# Revising a minibinder against a DUF2147 protein

The target is a DUF2147 domain-containing protein from Rhodobacterales.

Target sequence: MKPRAHSWAYAAFLICGVLYGGSAEAQAQSLAEALAGDWVGTGTLANGYEAVPQTGRCRVEIAQGEDKAVLDITGTCAIPSGRSRFALRAVLDGDNRVRAAARANGVEGTTQYAGTVTRTGLDIVSRAPIILDDAQFQSRFVIKLPAKNAFRMLHWLQPADAASARQTLAMDFQRKQGMP

Starting binder sequence: MKNRKFSKKPNKTLEENEESLEKLIKKFEEIASSGEIDEEEIFILDFELNYFKFEFKAYVRYMLGLDDDVE

Folding the sequences together gives this model.
């Protein structure tokens, strides 16, 4: 039990354990840290499944909670036909999983999401149909973080009886700089 | 005026904000009565309080004629 051969086995075991545990937790916290801050976005927004997408602007504030695995997003978007406000709170789990709660104007009640997270984004889908304009949809929400100072936000709606989704939001965000 | 109605009007009226607050108070009362709540319910309640604050702030700013945060 005391030869050097046993020390090799112990070392390999410890390295594997550290890699598994640290890697998963670091990815989840890395996304939250990278997204925290104030952002201004431009792109397209449709204010309903049947609406034609319009060019718009969004302002988004993203805060990391006291628990660093919690992420709060609040946003206001403007298009010629009006304004849209939304809020989302996500819990970023160490198993590349995420759960979230959200509200947006026009949607009845609180939407709960589940999906996946990596250090470069998240991809979540509504756990039950949402109700918007008296119709039911599946909602999919995606964040892509290709760089530290830029991210993309995407959203789709899909009716329960339709084969394909429609993209209702595609916004490219940059950090707010030089703003008083 | 007309510009405020089309471009800067908040999502919720005062009455709708009041209804939202009443629902939150009722949820709090249910939790206090039961004495049992799971972490998912706490997560949802905390989120709902944050959302109410966000929407009510937008309403108050609109009614006071203050600048919108998307200009």
């Amino acid at each position: 039990m005391k030869p050097r051969a046993h020390s090799w086995a112990y070392a390999a075991f410890l390295i594997c354990g550290v890699l598994y545990g640290g890697s998963a937790e670091a990815q989840a916290q890395s996304l939250a840290e990278a997204l925290a801050g104030d952002w201004v976005g431009t792109g397209t927004l449709a204010n309903g499944y049947e609406a034609v997408p319009q060019t718009g602007r969004c302002r988004v504030e993203i805060a990391q909670g006291e628990d660093k695995a919690v992420l709060d997003i609040t946003g206001t978007c403007a298009i010629p036909s009006g304004r849209s406000r939304f809020a989302l709170r996500a819990v970023l789990d160490g198993d590349n999983r995420v759960r979230a709660a959200a509200r947006a104007n026009g949607v009845e009640g609180t939407t709960q999401y589940a999906g996946t997270v990596t250090r470069t984004g998240l991809d979540i889908v509504s756990r039950a149909p949402i109700i918007l304009d008296d119709a039911q949809f599946q909602s999919r929400f995606v964040i892509k973080l290709p760089a530290k100072n830029a991210f993309r936000m995407l959203h789709w709606l899909q009716p329960a009886d339709a084969a394909s989704a429609r993209q209702t939001l595609a916004m490219d965000f940059q950090r707010k700089q030089g703003m008083p | 005026m007309k510009n405020r109605k089309f471009s800067k009007k908040p999502n919720k009226t005062l009455e709708e904000n009041e209804e939202s607050l009443e629902k939150l108070i009722k949820k709090f009362e249910e939790i206090a009565s039961s004495g049992e709540i799971d972490e998912e319910e706490i997560f949802i309640l905390d989120f709902e309080l944050n959302y109410f604050k966000f929407e009510f702030k937008a309403y108050v700013r609109y009614m006071l004629g203050l600048d919108d945060d998307v200009e």

All structures here are predicted, and each binding outcome is computed from them rather than measured.

## 1. Asn50→Gln

Asn50→Gln, in the binder's second helix, leaves predicted affinity about the same. Asparagine only grazes target Thr74, whereas the longer glutamine rests against target Asp72 and hydrogen-bonds to Arg89. The added contacts bring no evident gain, so the starting sequence remains the working design.

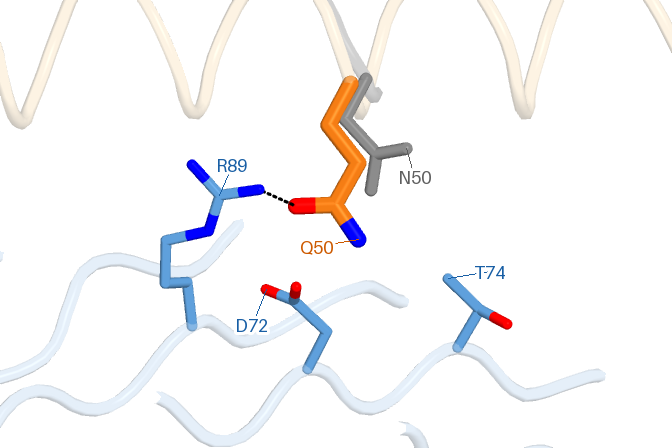
Asn50→Gln, with the old side chain gray, the new one orange, and target Asp72, Thr74 and Arg89 blue. Here and below, any dashes link polar atoms that lie close in one sampled model; the text counts only contacts that most of the models share.

## 2. Phe47→Asp and Phe54→Thr

Together, Phe47→Asp and Phe54→Thr in the second helix are predicted to weaken binding greatly. Phe47 covers a patch of target strands including Ala87, Leu88, Ala101 and Ala102, while Phe54 lies against target Thr74 and Arg85. The variant cannot be placed reliably and is discarded. Loss of aromatic packing is a likely cause, though neither substitution is tested alone.

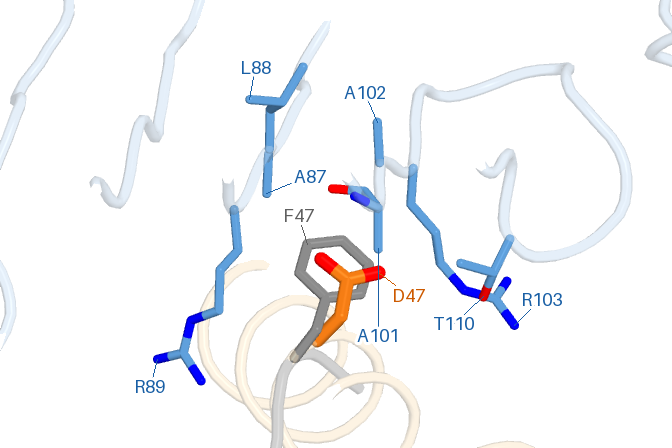
Phe47→Asp, overlaid on the earlier pose, with target residues including Ala87, Leu88, Ala101 and Arg103.

## 3. Glu55→Asp

Predicted affinity rises with Glu55→Asp, also in the second helix. Glutamate makes only glancing contact with target Arg85, but aspartate forms a salt bridge with it. The shorter side chain may present the same charge with less flexibility. This variant becomes the working design.

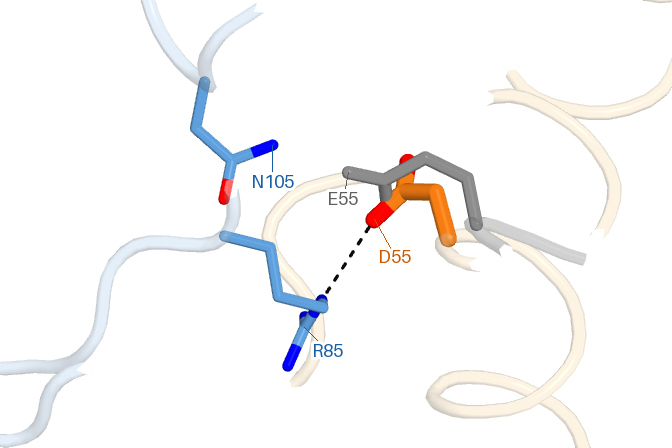
Glu55→Asp beside target Arg85 and Asn105.

## 4. Tyr51→Phe

Computed binding holds steady with Tyr51→Phe in the second helix. Removing the hydroxyl costs a hydrogen bond to target Asn105, but the ring stays against target Phe86, Ala87 and Arg103 and also meets Arg85 and Ala104. Elsewhere, binder Asp55 loses its salt bridge, while the backbone of binder Val70 gains a hydrogen bond to target Arg83. Such changes may offset one another, and tyrosine stays.

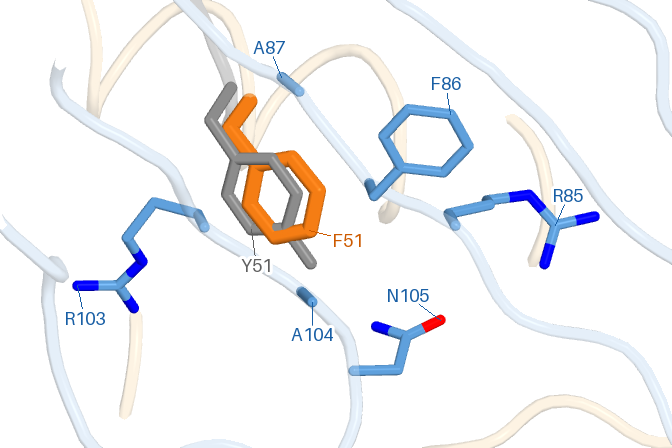
Tyr51→Phe with target Arg85, Phe86, Ala87, Arg103, Ala104 and Asn105.

## 5. Glu48→Thr

Glu48→Thr, in the second helix, is computed to be strongly unfavorable. Glutamate forms a salt bridge with target Arg103 and a hydrogen bond with Thr110; with threonine, no dependable pose emerges. Threonine lacks the charge and is less suited to a helix, and either could contribute. Glu48 is kept.

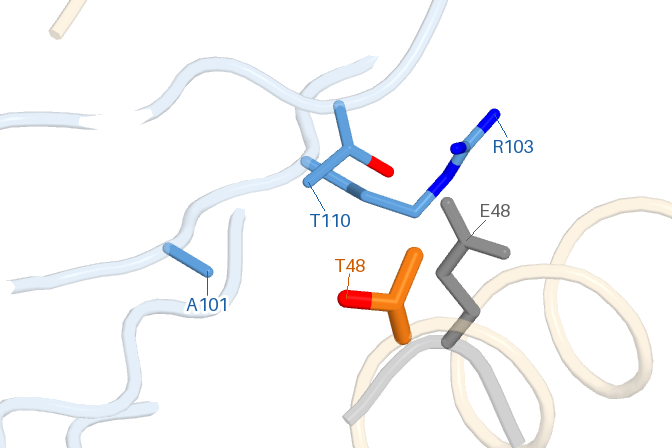
Glu48→Thr near target Ala101, Arg103 and Thr110.

## 6. Lys5→Ala and Glu71→Asp

Pairing Lys5→Ala with Glu71→Asp, in loops at opposite ends of the binder, is predicted to strengthen binding. Lys5 has no lasting target contact, whereas Ala5 hydrogen-bonds through its backbone to target Ser84. Binder residue 71 only skims target Arg57 in either form. The backbone bond may explain the gain, but the two effects cannot be separated. Both substitutions enter the working design.

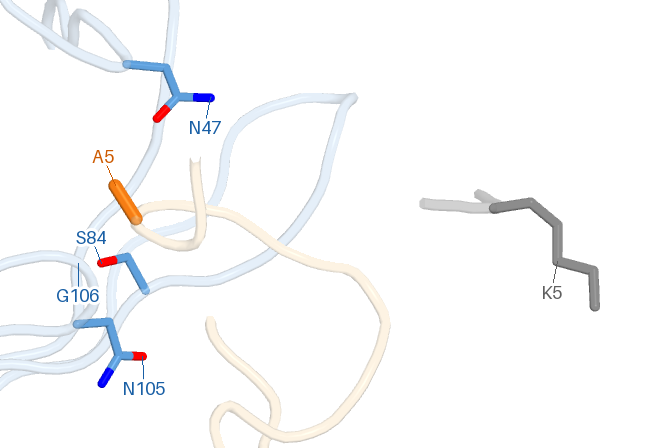
Lys5→Ala, with the old binder overlaid on the new pose, near target Asn47, Ser84, Asn105 and Gly106.

## 7. Tyr51→Gln

With Tyr51→Gln, predicted affinity falls sharply. In the working design, tyrosine lies against target Arg103 and hydrogen-bonds to Asn105. Glutamine can also form hydrogen bonds, yet this variant's placement is uncertain and it is dropped. Since phenylalanine is tolerated here, the ring appears to matter more than the polar group.

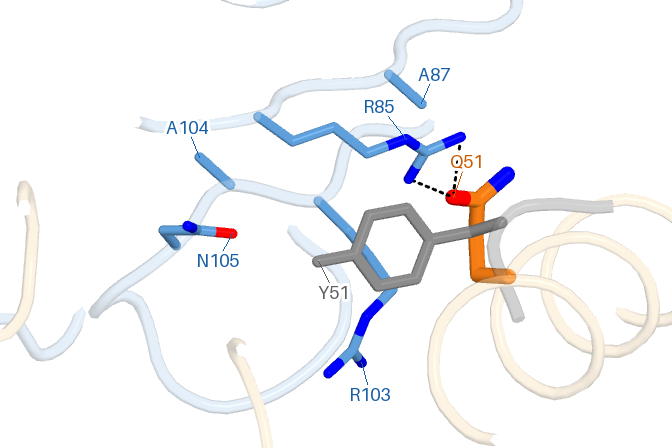
Tyr51→Gln with target Arg85, Ala87, Arg103, Ala104 and Asn105.

## 8. Tyr51→Arg

Tyr51→Arg makes computed binding go down steeply. No trustworthy pose shows what replaces tyrosine's contacts with target Arg103 and Asn105. Loss of the ring is again a plausible cause, perhaps compounded by a positive charge beside the target's arginine. Tyr51 remains.

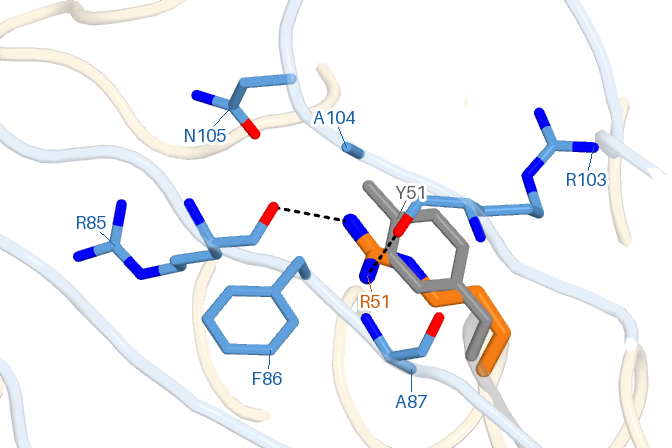
Tyr51→Arg among target residues including Arg85, Phe86, Arg103 and Asn105.

## 9. Ser7→Arg

Ser7→Arg, in the N-terminal loop, is computed to be highly unfavorable. Ser7 shares a backbone-to-backbone hydrogen bond with target Arg83, while arginine finds no consistent partner. Binder Ala5 also loses its bond to target Ser84, and binder Phe6 leaves target Leu45 and Asn47. The bulky, charged side chain seems to displace the loop, and new contacts elsewhere do not compensate. Serine is retained.

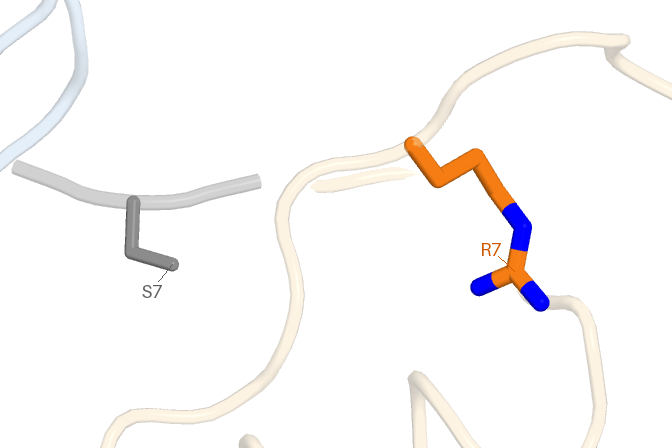
Ser7→Arg, with the old binder overlaid on the new pose and no target residue close enough to draw.

## 10. Glu40→Asp and Ala58→Val

Combining Glu40→Asp and Ala58→Val in the second helix is predicted to weaken binding. Binder residue 40 switches its salt bridge from target Arg127 to Arg99, while valine, like alanine, sits against target Arg85. Either the changed partner or valine's branched bulk could be responsible. Neither substitution is carried forward.

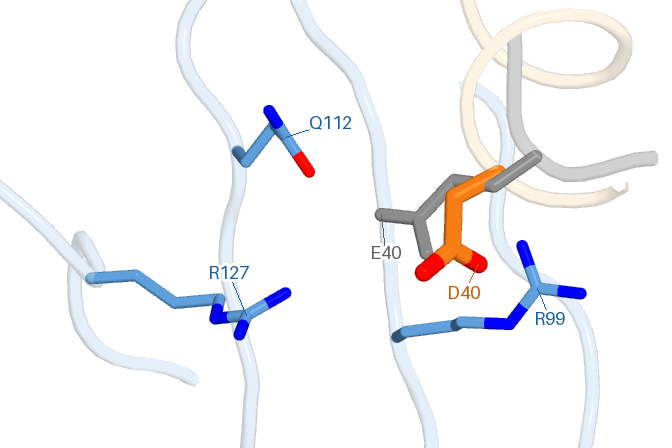
Glu40→Asp with target Arg99, Gln112 and Arg127.

## 11. Glu48→Asp

Glu48→Asp is computed to be roughly neutral. Aspartate keeps the salt bridge to target Arg103 and the hydrogen bond to Thr110, though it gives up the packing against that threonine. Compared with Glu48→Thr, this suggests that the carboxylate matters more than side-chain length. The working design keeps glutamate.

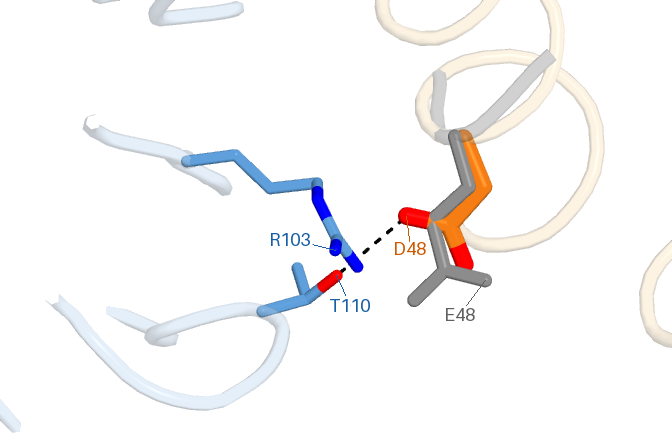
Glu48→Asp beside target Arg103 and Thr110.

## 12. Asn11→Tyr

With Asn11→Tyr in the N-terminal loop, computed binding goes up. Asparagine rests on target Asn105, whereas tyrosine lies against target Arg85, whose flat charged group can suit an aromatic ring. Binder Arg4 gains a salt bridge to target Asp133, and both it and binder Ala5 gain hydrogen bonds to target Asn47. A better-seated loop may outweigh binder Tyr51's lost bond to target Asn105. Tyr11 joins the working design.

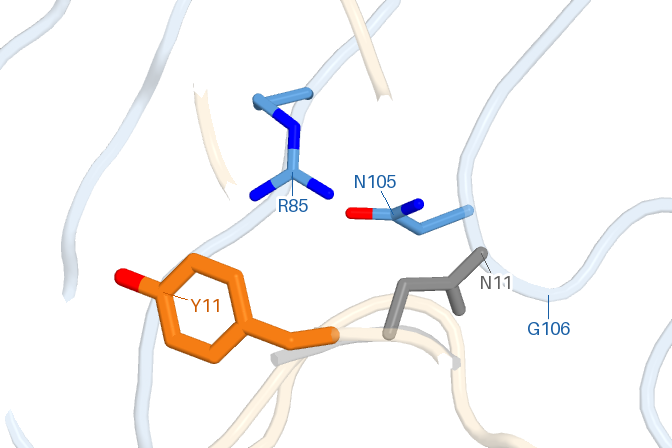
Asn11→Tyr near target Arg85, Asn105 and Gly106.

## 13. Glu29→Asn and Arg61→Asp

With Glu29→Asn in the first helix and Arg61→Asp in the second, predicted affinity falls. Neither position holds a target contact before or after, so direct contacts cannot explain this. Binder Tyr11, Glu40 and Asp68 do lose interactions with target Arg85, Arg127 and Arg83, respectively, suggesting an indirect effect on fold or pose. The pair is set aside.

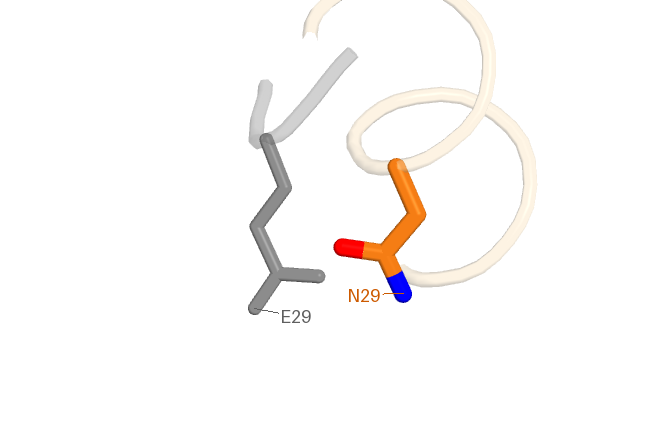
Glu29→Asn, with no target residue near enough to show.

## 14. Arg4→Lys

Arg4→Lys, in the N-terminal loop, makes little difference to predicted affinity. Arginine hydrogen-bonds to the backbone of target Asn47 and forms a salt bridge with Asp133, while lysine merely brushes them. Those side-chain interactions may therefore contribute little. Arg4 stays.

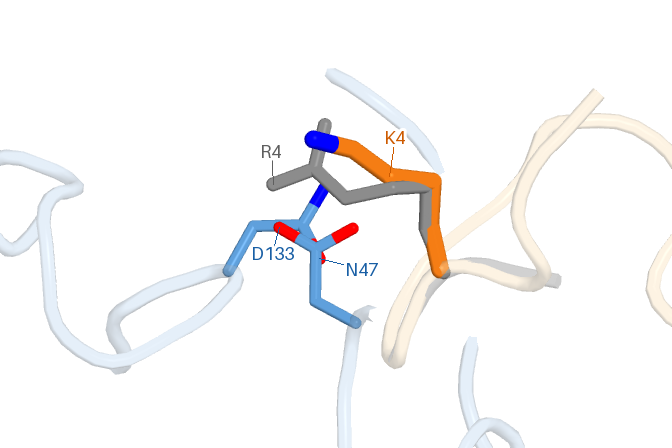
Arg4→Lys beside target Asn47 and Asp133.

## 15. Asp55→Glu

Asp55→Glu, which restores the starting residue, is computed to be unfavorable. Both acids now form a salt bridge with target Arg85, so the bridge alone cannot explain the preference for aspartate. Its geometry may matter, as may a shift in the binder's N-terminal loop, which gains contacts with target Asn105 and Gly106 as binder Arg4 loses its bond to target Asn47. Asp55 is kept.

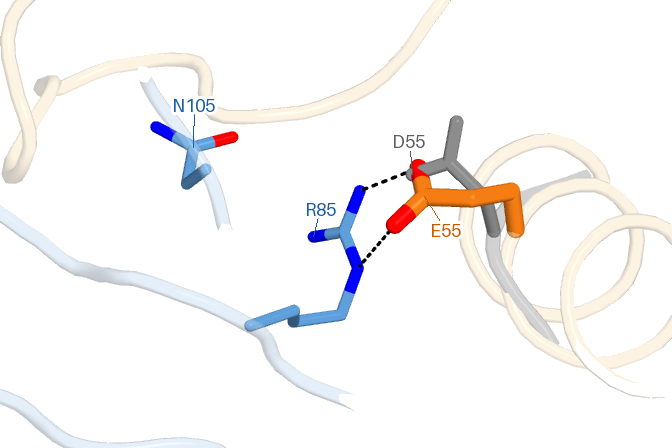
Asp55→Glu with target Arg85 and Asn105.

## What this target wants from a binder

The best design carries Lys5→Ala, Asn11→Tyr, Glu55→Asp and Glu71→Asp. Its predicted binding is far better than that of the starting design, and its interface is modelled with confidence.

Final binder sequence: MKNRAFSKKPYKTLEENEESLEKLIKKFEEIASSGEIDEEEIFILDFELNYFKFDFKAYVRYMLGLDDDVD

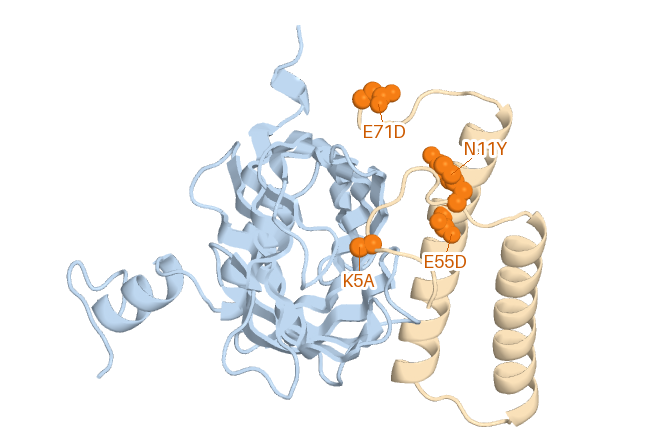
The final complex, with the target pale blue, the binder pale orange and the side chains that differ from the start as orange spheres.

The predictions favor a helix that lays aromatic side chains across the target's strands: binder Phe47, Phe54, and tyrosine or phenylalanine at position 51. Around these, binder acids meet target arginines, pairing Glu40 with Arg127, Asp46 with Arg89, Glu48 with Arg103 and Asp55 with Arg85. Either acid serves at position 48, while position 55 prefers aspartate.

They also favor an N-terminal loop held close to the target, with backbone hydrogen bonds from the binder's small Ala5 and Ser7 and aromatic packing from Phe6 and Tyr11. At the other end, binder Asp68 and Asp71 pair with target Arg83 in the final model, and binder Val70 lies against the strands.

The predictions argue against losing the ring at binder position 51, removing the charge at 48, placing arginine at 7, or exchanging Phe47 and Phe54 together for small polar residues. The paired substitutions at 40 and 58, and at 29 and 61, are also disfavored, the latter suggesting that even positions outside the interface need care.